# Antibody Fv variants against DNA-damage-inducible protein I

The target, DNA-damage-inducible protein I from Photobacterium damselae: MLRIDLQIPKEGAGLPKDGIELIESELDHRIHCRWPDALIRVRRGTNTNLSISGTVKDEKEAISQIIEEMFDEAADWLYVQ

The starting Fv: VH: EVQLVQSGAEVKKPGASVKVSCKASGYTFAVYRMHWVRQAPGQGLEWIGGIFPYDGKTFYRRKFQGRVTMTADTSTSTVYMELSSLRSEDTAVYYCARLLIFGSRLDYWGQGTLVTVSS VL: DVQVTQSPSSLSASVGDRVTITCRSSESISFFSILNGLSWYLHKPGKAPQLLIYEASKRASGVPDRFSGSGSGTDFTLTISSLQPEDFATYYCQQLDEYLITFGQGTKVEIK

Backbone model:
Amino acid sequence: MLRIDLQIPKEGAGLPKDGIELIESELDHRIHCRWPDALIRVRRGTNTNLSISGTVKDEKEAISQIIEEMFDEAADWLYVQ
Amino acid sequence: EVQLVQSGAEVKKPGASVKVSCKASGYTFAVYRMHWVRQAPGQGLEWIGGIFPYDGKTFYRRKFQGRVTMTADTSTSTVYMELSSLRSEDTAVYYCARLLIFGSRLDYWGQGTLVTVSS
Amino acid sequence: DVQVTQSPSSLSASVGDRVTITCRSSESISFFSILNGLSWYLHKPGKAPQLLIYEASKRASGVPDRFSGSGSGTDFTLTISSLQPEDFATYYCQQLDEYLITFGQGTKVEIK
Repeated sequence: MLRIDLQIPKEGAGLPKDGIELIESELDHRIHCRWPDALIRVRRGTNTNLSISGTVKDEKEAISQIIEEMFDEAADWLYVQ
Repeated sequence: EVQLVQSGAEVKKPGASVKVSCKASGYTFAVYRMHWVRQAPGQGLEWIGGIFPYDGKTFYRRKFQGRVTMTADTSTSTVYMELSSLRSEDTAVYYCARLLIFGSRLDYWGQGTLVTVSS
Repeated sequence: DVQVTQSPSSLSASVGDRVTITCRSSESISFFSILNGLSWYLHKPGKAPQLLIYEASKRASGVPDRFSGSGSGTDFTLTISSLQPEDFATYYCQQLDEYLITFGQGTKVEIK
């Protein structure tokens, strides 16, 4: 079972109001297109961490690329005015 | 296209201050951190600090804490770096460079601003 | 604070040579690098630094495939498989730890 856990530091991230919810919603949207049963959690914590489990190396790499592209496009979905 | 255009060269005396500008265009200014990096003659690249224009938060290398101030003006898409109490060792080319808030790379750099400190 | 140490400080090479530059970080760099990562830059006098490699091994847009990066944990390598005349420059590794940036001291690649 594919599980994706993304932790964002509590301090200094520069997120807008509801930033964690926006990140989780966007990650849900992009991942569930290909892995509809993936378990996704985004939360605040003491450090930065990404954990991808319940899958193989090739899929971990593909998911990491999706997450990177998602943040490269943050102006379109995270900092919406 | 992304552009970072810096203010012109400066000549200063020891003890003075200098304020270098970096005007950004071609991207959403507020969502990229702006970092300042310098290179003194014969030396390597040295990070000074950065600012996130979205909330104005600054992050300074400890060596420069107390001497550097960075500000951003979102209405003009411009970042400023002010370095005070200048010494001859501060003679360098100063670069601005952008970094995506969750990115790890300085992908676009300004052309550089030569600051010369001499008596 | 994370420290990064580059080796060698300089090297002499000929066009066509394979060149290897190493970078060692005082702290392990995470496998997932959207918030932490190691990058490589090329710098020539009178020009702004140019991004070559990010996230240890990914080539920046427009960078020739003779440039490659590898490594994990604390040890990272930049390789130029066949040195070209335009590649004589100073190379820097750079680590990002949250919002803190650290450069290596640089490696000057000179004509033999």

The site combined a helical face, a glycine-rich loop and a neighbouring strand. On the target's helical face, Glu68 and Asp72 paired with VH Arg105, while Phe71 met VH Phe102 and VL Ile34. The target loop from Gly12 to Pro16, together with Tyr79, faced the VH loops, and Thr48 and Leu50 lay against CDR-L1.

Every structure and binding outcome here came from computation rather than experiment. Binder residues are marked VH or VL, and unmarked residues belong to the target. Numbering runs sequentially along each chain, without an antibody scheme.

## 1. VL I34F

Under VL I34F, interaction with the target was predicted to be favoured over the start. This CDR-L1 side chain lay against Glu68 and Phe71 both before and after the change. With the partners unchanged, the likely explanation is that a broad aromatic ring covered the helix surface better. The variant became the current lead.

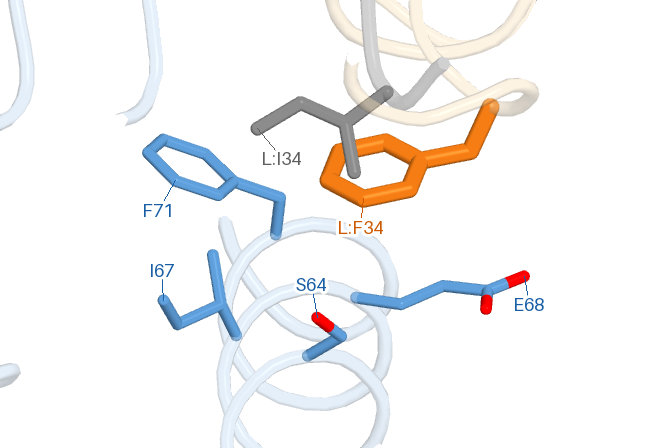
VL I34F, with the old side chain gray, the new one orange, and target Ser64, Ile67, Glu68 and Phe71 blue. Dashes in these pictures mark polar contacts in a single prediction; the text counts only contacts that most of the models share.

## 2. VH L100R

The VH L100R mutant was expected to bind less avidly than the current lead. In CDR-H3, the leucine had rested against Asp72, and arginine formed a salt bridge to it. Burying charges costs hydration, which this pairing may not have repaid in this background. The leucine stayed.

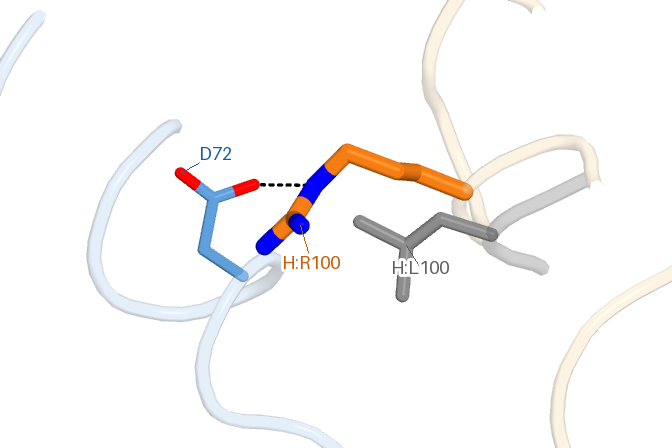
VH L100R beside target Asp72.

## 3. VH D55A

For VH D55A, computed binding showed a loss relative to the current lead. The CDR-H2 aspartate had only grazed Gly14, whereas alanine settled against it. VH Phe52 traded Tyr79 for Gly12 and Ala13, and VH Ala30 reached Tyr79, but VH Arg33 lost its hydrogen bond to the Gly12 backbone and VH Phe102 left Leu78. Those losses presumably outweighed the new packing.

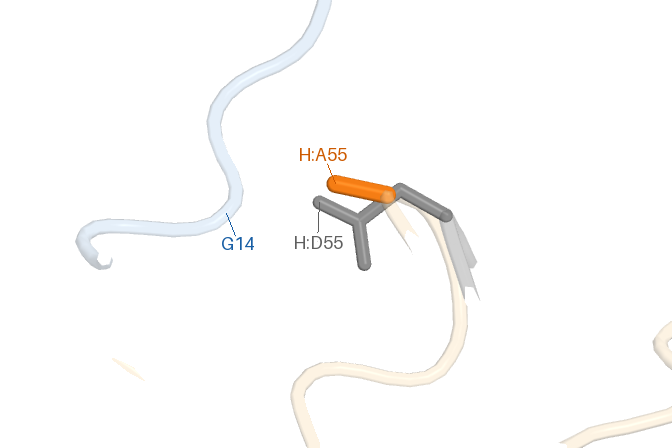
VH D55A beside target Gly14.

## 4. VH R33G + VH L100V

In VH R33G + VH L100V, modelled recognition of the target was poorer than in the current lead. Glycine removed the CDR-H1 hydrogen bond to the Gly12 backbone, and the shorter valine no longer reached Asp72. VH Phe52 picked up Ala13, apparently too little to compensate. Either truncation could have been responsible.

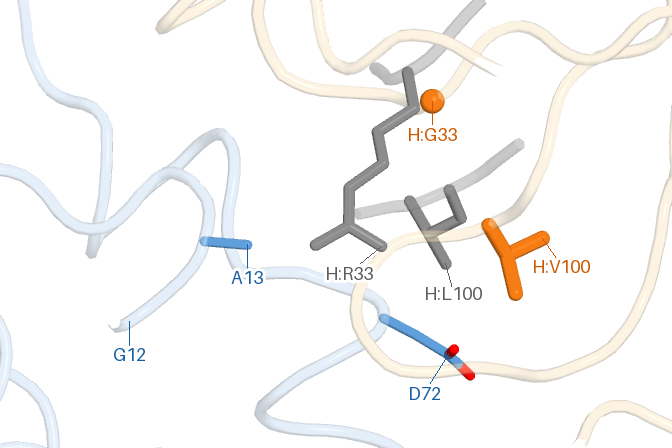
VH R33G + VH L100V with target Gly12, Ala13 and Asp72.

## 5. VH D55G + VH F59L + VL F32G

Under VH D55G + VH F59L + VL F32G, interaction was predicted to be strongly disfavoured. In the lead, VH Asp55 brushed Gly14, VH Phe59 covered Gly12 and VL Phe32 sat on Leu50. The variant could not be placed reliably on the target. Removing aromatic surface while adding flexible glycines may have weakened both sides of the interface.

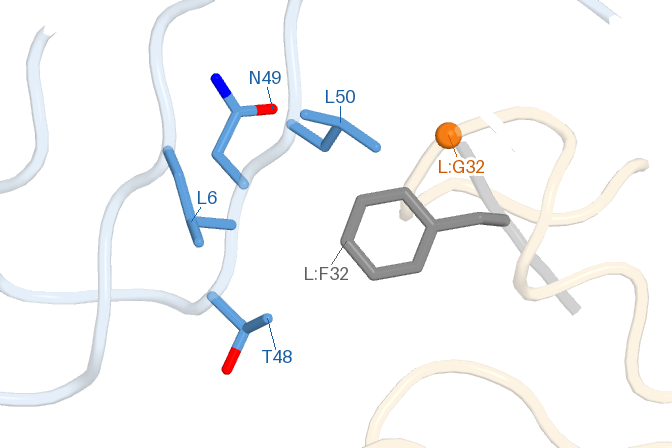
VL F32G with target Leu6, Thr48, Asn49 and Leu50.

## 6. VH D55N + VL F34R

The VH D55N + VL F34R mutant was expected to bind far less avidly than the current lead. No dependable complex emerged, so its contacts were unknown. VH Asp55 had lain at the edge of Gly14, and VL Phe34 against Glu68 and Phe71. Arginine might complement the glutamate yet replace the ring's nonpolar packing poorly, although its effect was not separated from the asparagine's.

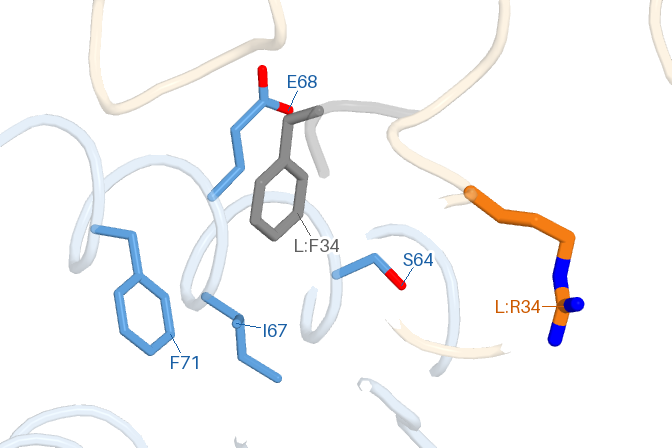
VL F34R, laid onto the earlier design's pose, with target Ser64, Ile67, Glu68 and Phe71.

## 7. VH Y54M + VH F102M + VL F32I

For VH Y54M + VH F102M + VL F32I, the computed result was a large loss of binding. VH Tyr54 had bridged Pro16 and Tyr79, VH Phe102 had nestled among Leu15, Phe71, Ala74 and Leu78, and VL Phe32 had met Leu50. The variant had no well-defined binding mode. All the replacements were nonpolar, suggesting that ring shape or size mattered at one or more of these positions.

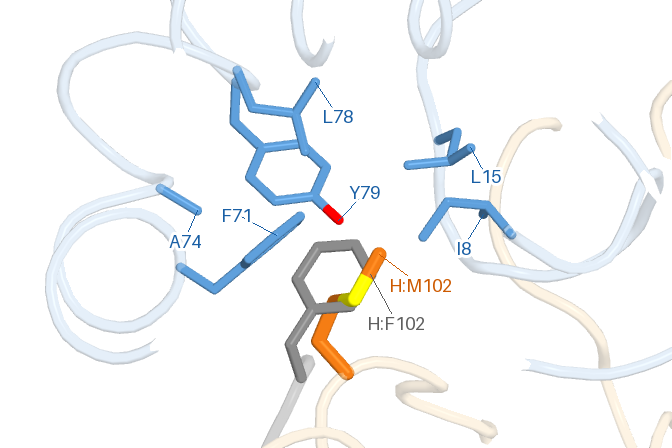
VH F102M among target Ile8, Leu15, Phe71, Ala74, Leu78 and Tyr79.

## 8. VH R33Y + VH L100R + VL L35F

In VH R33Y + VH L100R + VL L35F, predicted recognition improved over the current lead. The Fv shifted on the target. VH Tyr33 lay against Ala13 and hydrogen-bonded to its backbone, replacing the arginine's bond to Gly12. VH Arg100 kept the leucine's packing against Asp72 and formed salt bridges to both Glu68 and Asp72. VL Phe35 retained Thr48 and added Leu6 and Leu50.

Elsewhere, VH Asp55 gained a hydrogen bond to the Gly14 backbone, while VH Phe102 left Leu78. Since VH L100R had lost ground alone, it either benefited from the new setting or was carried by its companions. All three mutations entered the current lead.

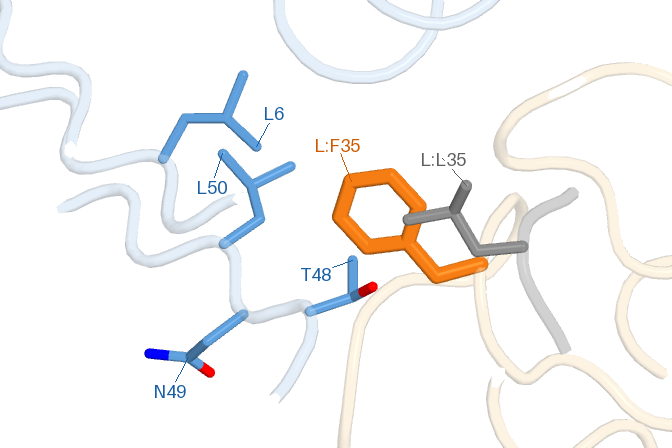
VL L35F with target Leu6, Thr48, Asn49 and Leu50.

## 9. VH F59I

Under VH F59I, the modelled interaction was disfavoured. The CDR-H2 ring had covered Gly12, but isoleucine found no lasting partner. VH Tyr33 and VH Phe52 also lost Ala13, although VH Phe102 gained it. A flat ring can lie close against glycine, and this one may have held the target loop in place for its neighbours.

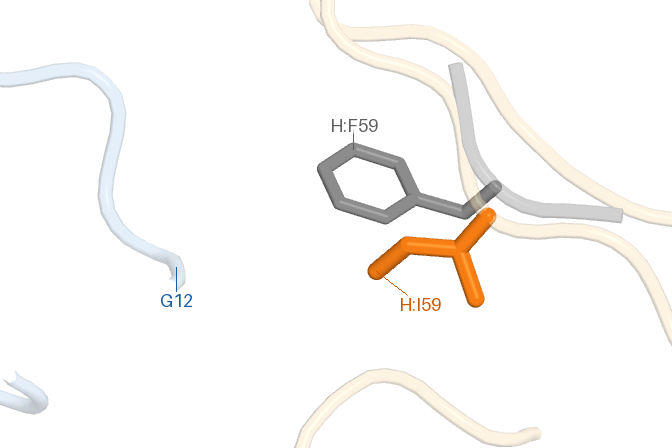
VH F59I beside target Gly12.

## 10. VH F52L

The VH F52L mutant was expected to bind much less avidly than the current lead. The phenylalanine had spanned Ala13, Gly14 and Tyr79, and with leucine no trustworthy pose was found. As this was the only mutation, it pointed to a need for the ring's breadth in CDR-H2, beyond simple hydrophobicity.

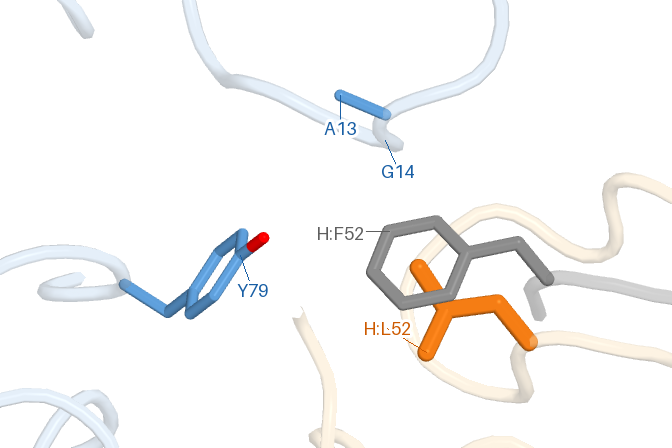
VH F52L with target Ala13, Gly14 and Tyr79.

## 11. VH R105Y + VL F31Q

For VH R105Y + VL F31Q, computed binding fell below that of the current lead. The CDR-H3 salt bridge to Glu68 disappeared, and the tyrosine made no stable contact in its place. Neither residue at VL position 31 engaged the target consistently. The Fv moved, with VH Tyr33 switching its hydrogen bond from Ala13 to Gly12. The lost charge pair was a plausible cause, but was not tested alone.

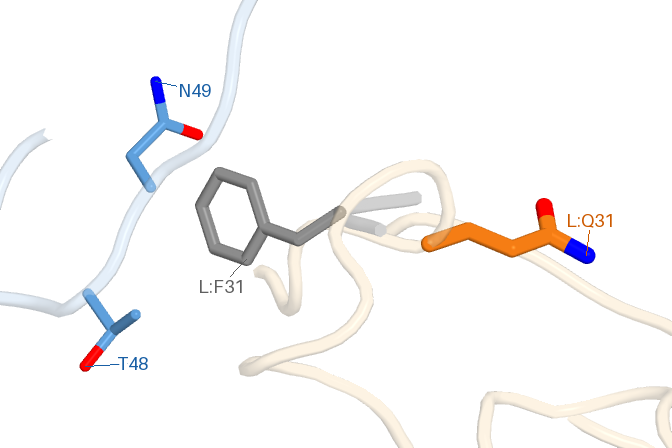
VL F31Q with target Thr48 and Asn49.

## 12. VH Y33K

In VH Y33K, predicted recognition was poorer than in the current lead. Lysine bonded to the Gly12 backbone, as the starting arginine had, giving up the tyrosine's packing and hydrogen bond at Ala13. VH Asp55 also lost its bond to Gly14, though VH Phe102 regained Leu15 and Leu78. Tyrosine seemed to suit this loop by offering a ring and a donor together.

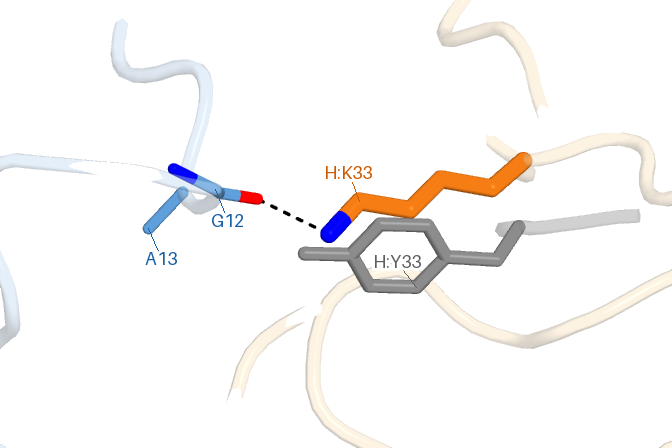
VH Y33K with target Gly12 and Ala13.

## 13. VL F31V + VL L96G

Under VL F31V + VL L96G, interaction was predicted to be strongly favoured. Neither position, in CDR-L1 and CDR-L3 respectively, held a persistent target contact before or after. Elsewhere, VH Lys57 gained a hydrogen bond to the Glu11 backbone and VL Phe32 reached Ser64. Smaller side chains may have let the loops settle, but the contacts did not fully explain so large a gain. Both mutations joined the current lead.

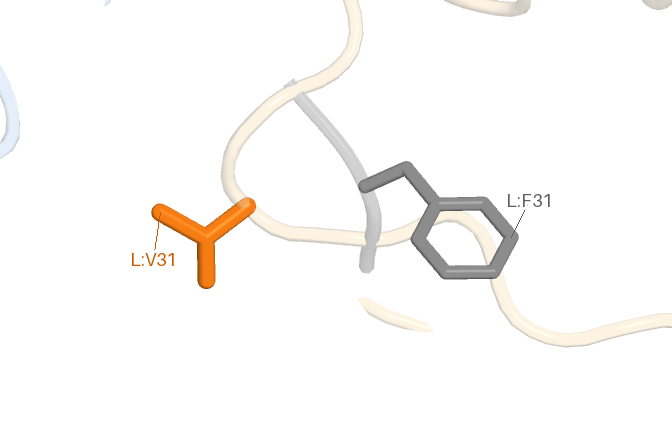
VL F31V, with the old binder laid onto the new pose and no target residue near enough to draw.

## 14. VH Y54W

The VH Y54W mutant was expected to bind far less avidly than the current lead. Tryptophan kept Pro16 and Tyr79 but gave up Gly14. The bond from VH Lys57 to Glu11 went too, as did the packing of VH Arg100 against Asp72 and VH Ile101 against Ala13. Although VL Glu98 gained a hydrogen bond to Thr48, the larger ring probably unsettled the wider VH fit.

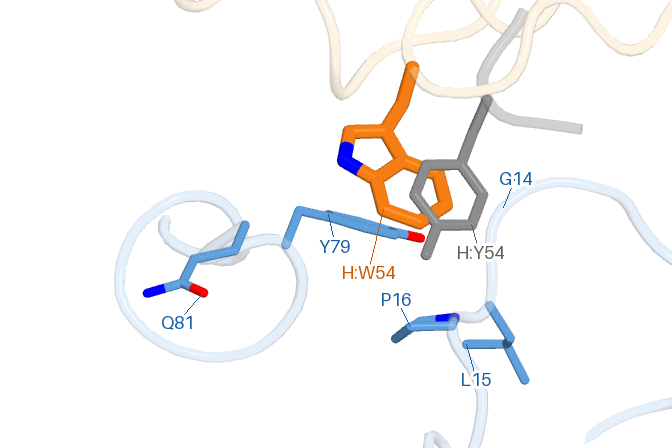
VH Y54W with target Gly14, Leu15, Pro16, Tyr79 and Gln81.

## 15. VH F52Y + VL I29V

For VH F52Y + VL I29V, computed binding dropped sharply, and the complex became too uncertain to interpret. VH Phe52 had rested against Gly14 and Tyr79, while VL Ile29 had no regular target partner. The added hydroxyl may have fitted badly, though an indirect effect of valine on CDR-L1 remained possible.

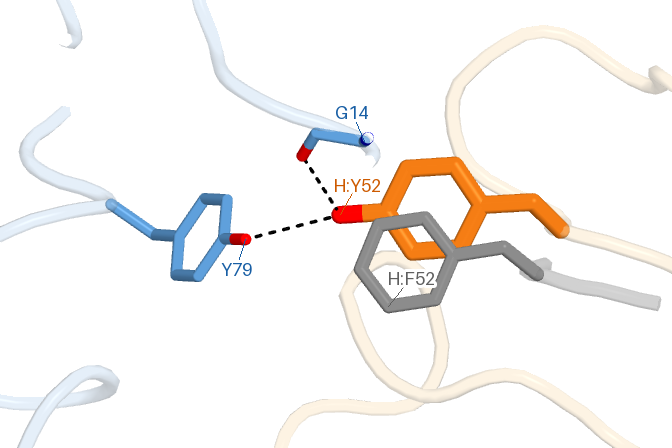
VH F52Y with target Gly14 and Tyr79.

## 16. VH Y54N

In VH Y54N, modelled recognition was far poorer than in the current lead, and no reliable placement emerged. A small polar amide presumably could not cover Gly14, Pro16 and Tyr79 as tyrosine had. Together with the tryptophan result, this suggested a site that called for a ring of a particular size.

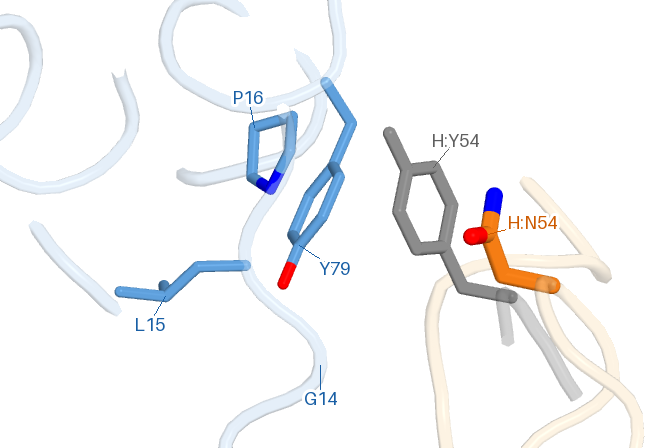
VH Y54N with target Gly14, Leu15, Pro16 and Tyr79.

## 17. VL F35S

Under VL F35S, interaction was predicted to be heavily disfavoured. Phenylalanine had covered Thr48 and Asn49, whereas serine reached only Thr48. VL Phe34 gained Leu6 and Phe71, but across the interface VH Phe52 lost Gly14 and VH Tyr54 lost Gly14 and Pro16. Bulk here may therefore have helped orient the whole Fv.

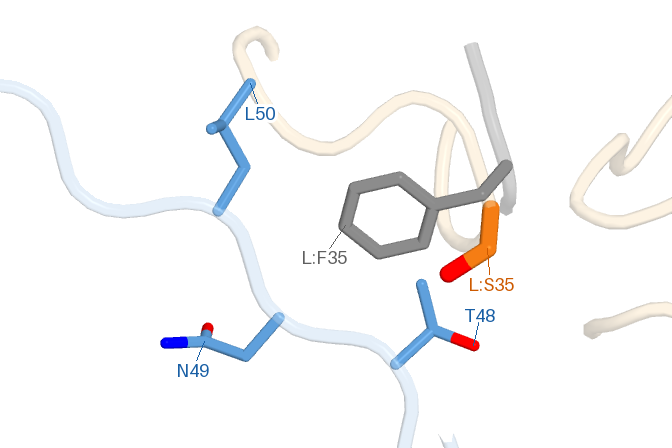
VL F35S with target Thr48, Asn49 and Leu50.

## 18. VH L99S + VH I101V

The VH L99S + VH I101V mutant was expected to bind much less avidly than the current lead. Valine lost the isoleucine's contacts with Ala13 and Tyr79. VH position 99 had no steady target partner in either form, but leucine may have supported CDR-H3 from within. VH Lys57 also released Glu11 and VH Val31 left Ala75, while VL Glu98 gained Pro9 and Thr48. The loss could not be assigned to either mutation alone.

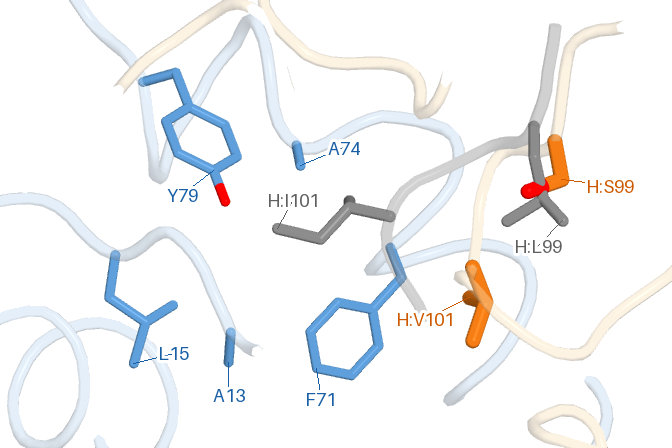
VH L99S + VH I101V with target Ala13, Leu15, Phe71, Ala74 and Tyr79.

## The best design and what the target wants

Variant 13 was the best overall and was predicted to bind far better than the start. It carried VH R33Y + L100R and VL F31V + I34F + L35F + L96G.

Its sequence: VH: EVQLVQSGAEVKKPGASVKVSCKASGYTFAVYYMHWVRQAPGQGLEWIGGIFPYDGKTFYRRKFQGRVTMTADTSTSTVYMELSSLRSEDTAVYYCARLRIFGSRLDYWGQGTLVTVSS VL: DVQVTQSPSSLSASVGDRVTITCRSSESISVFSFFNGLSWYLHKPGKAPQLLIYEASKRASGVPDRFSGSGSGTDFTLTISSLQPEDFATYYCQQGDEYLITFGQGTKVEIK

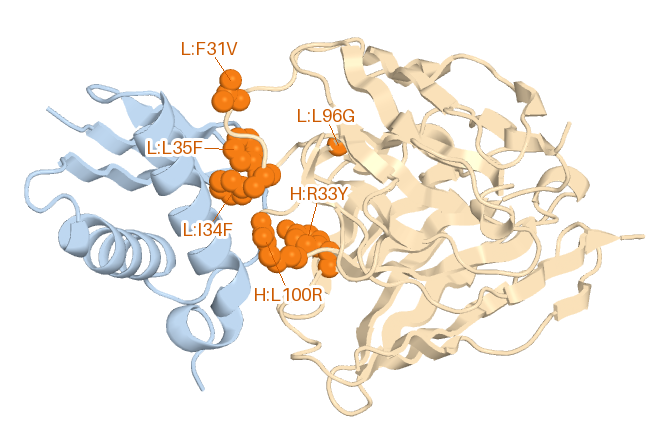
The final complex, with the target pale blue, the binder pale orange and side chains that differ from the start as orange spheres.

The predictions favoured closely fitted aromatic side chains against the target's glycine-rich loop and Tyr79. VH Phe52 and VH Tyr54 were particularly sensitive, with support from VH Phe59 and VH Tyr33, and nonpolar VH Ile101 alongside. The loop's backbone took hydrogen bonds from VH Tyr33, VH Asp55 and VH Lys57.

On the helical face, the preferred design met Glu68 with VH Arg100, VH Arg105 and VL Lys58, the first also pairing with Asp72, while VH Phe102 covered Ile8 and Phe71. VL Phe32, VL Phe34 and VL Phe35 spread aromatic surface over the helix and the stretch from Thr48 to Ile52. Behind them, the predictions favoured small residues at VL positions 31 and 96, tested as a pair.

They argued against shrinking the contact rings, enlarging VH Tyr54, or assuming that a new salt bridge to the acidic helix would be enough by itself.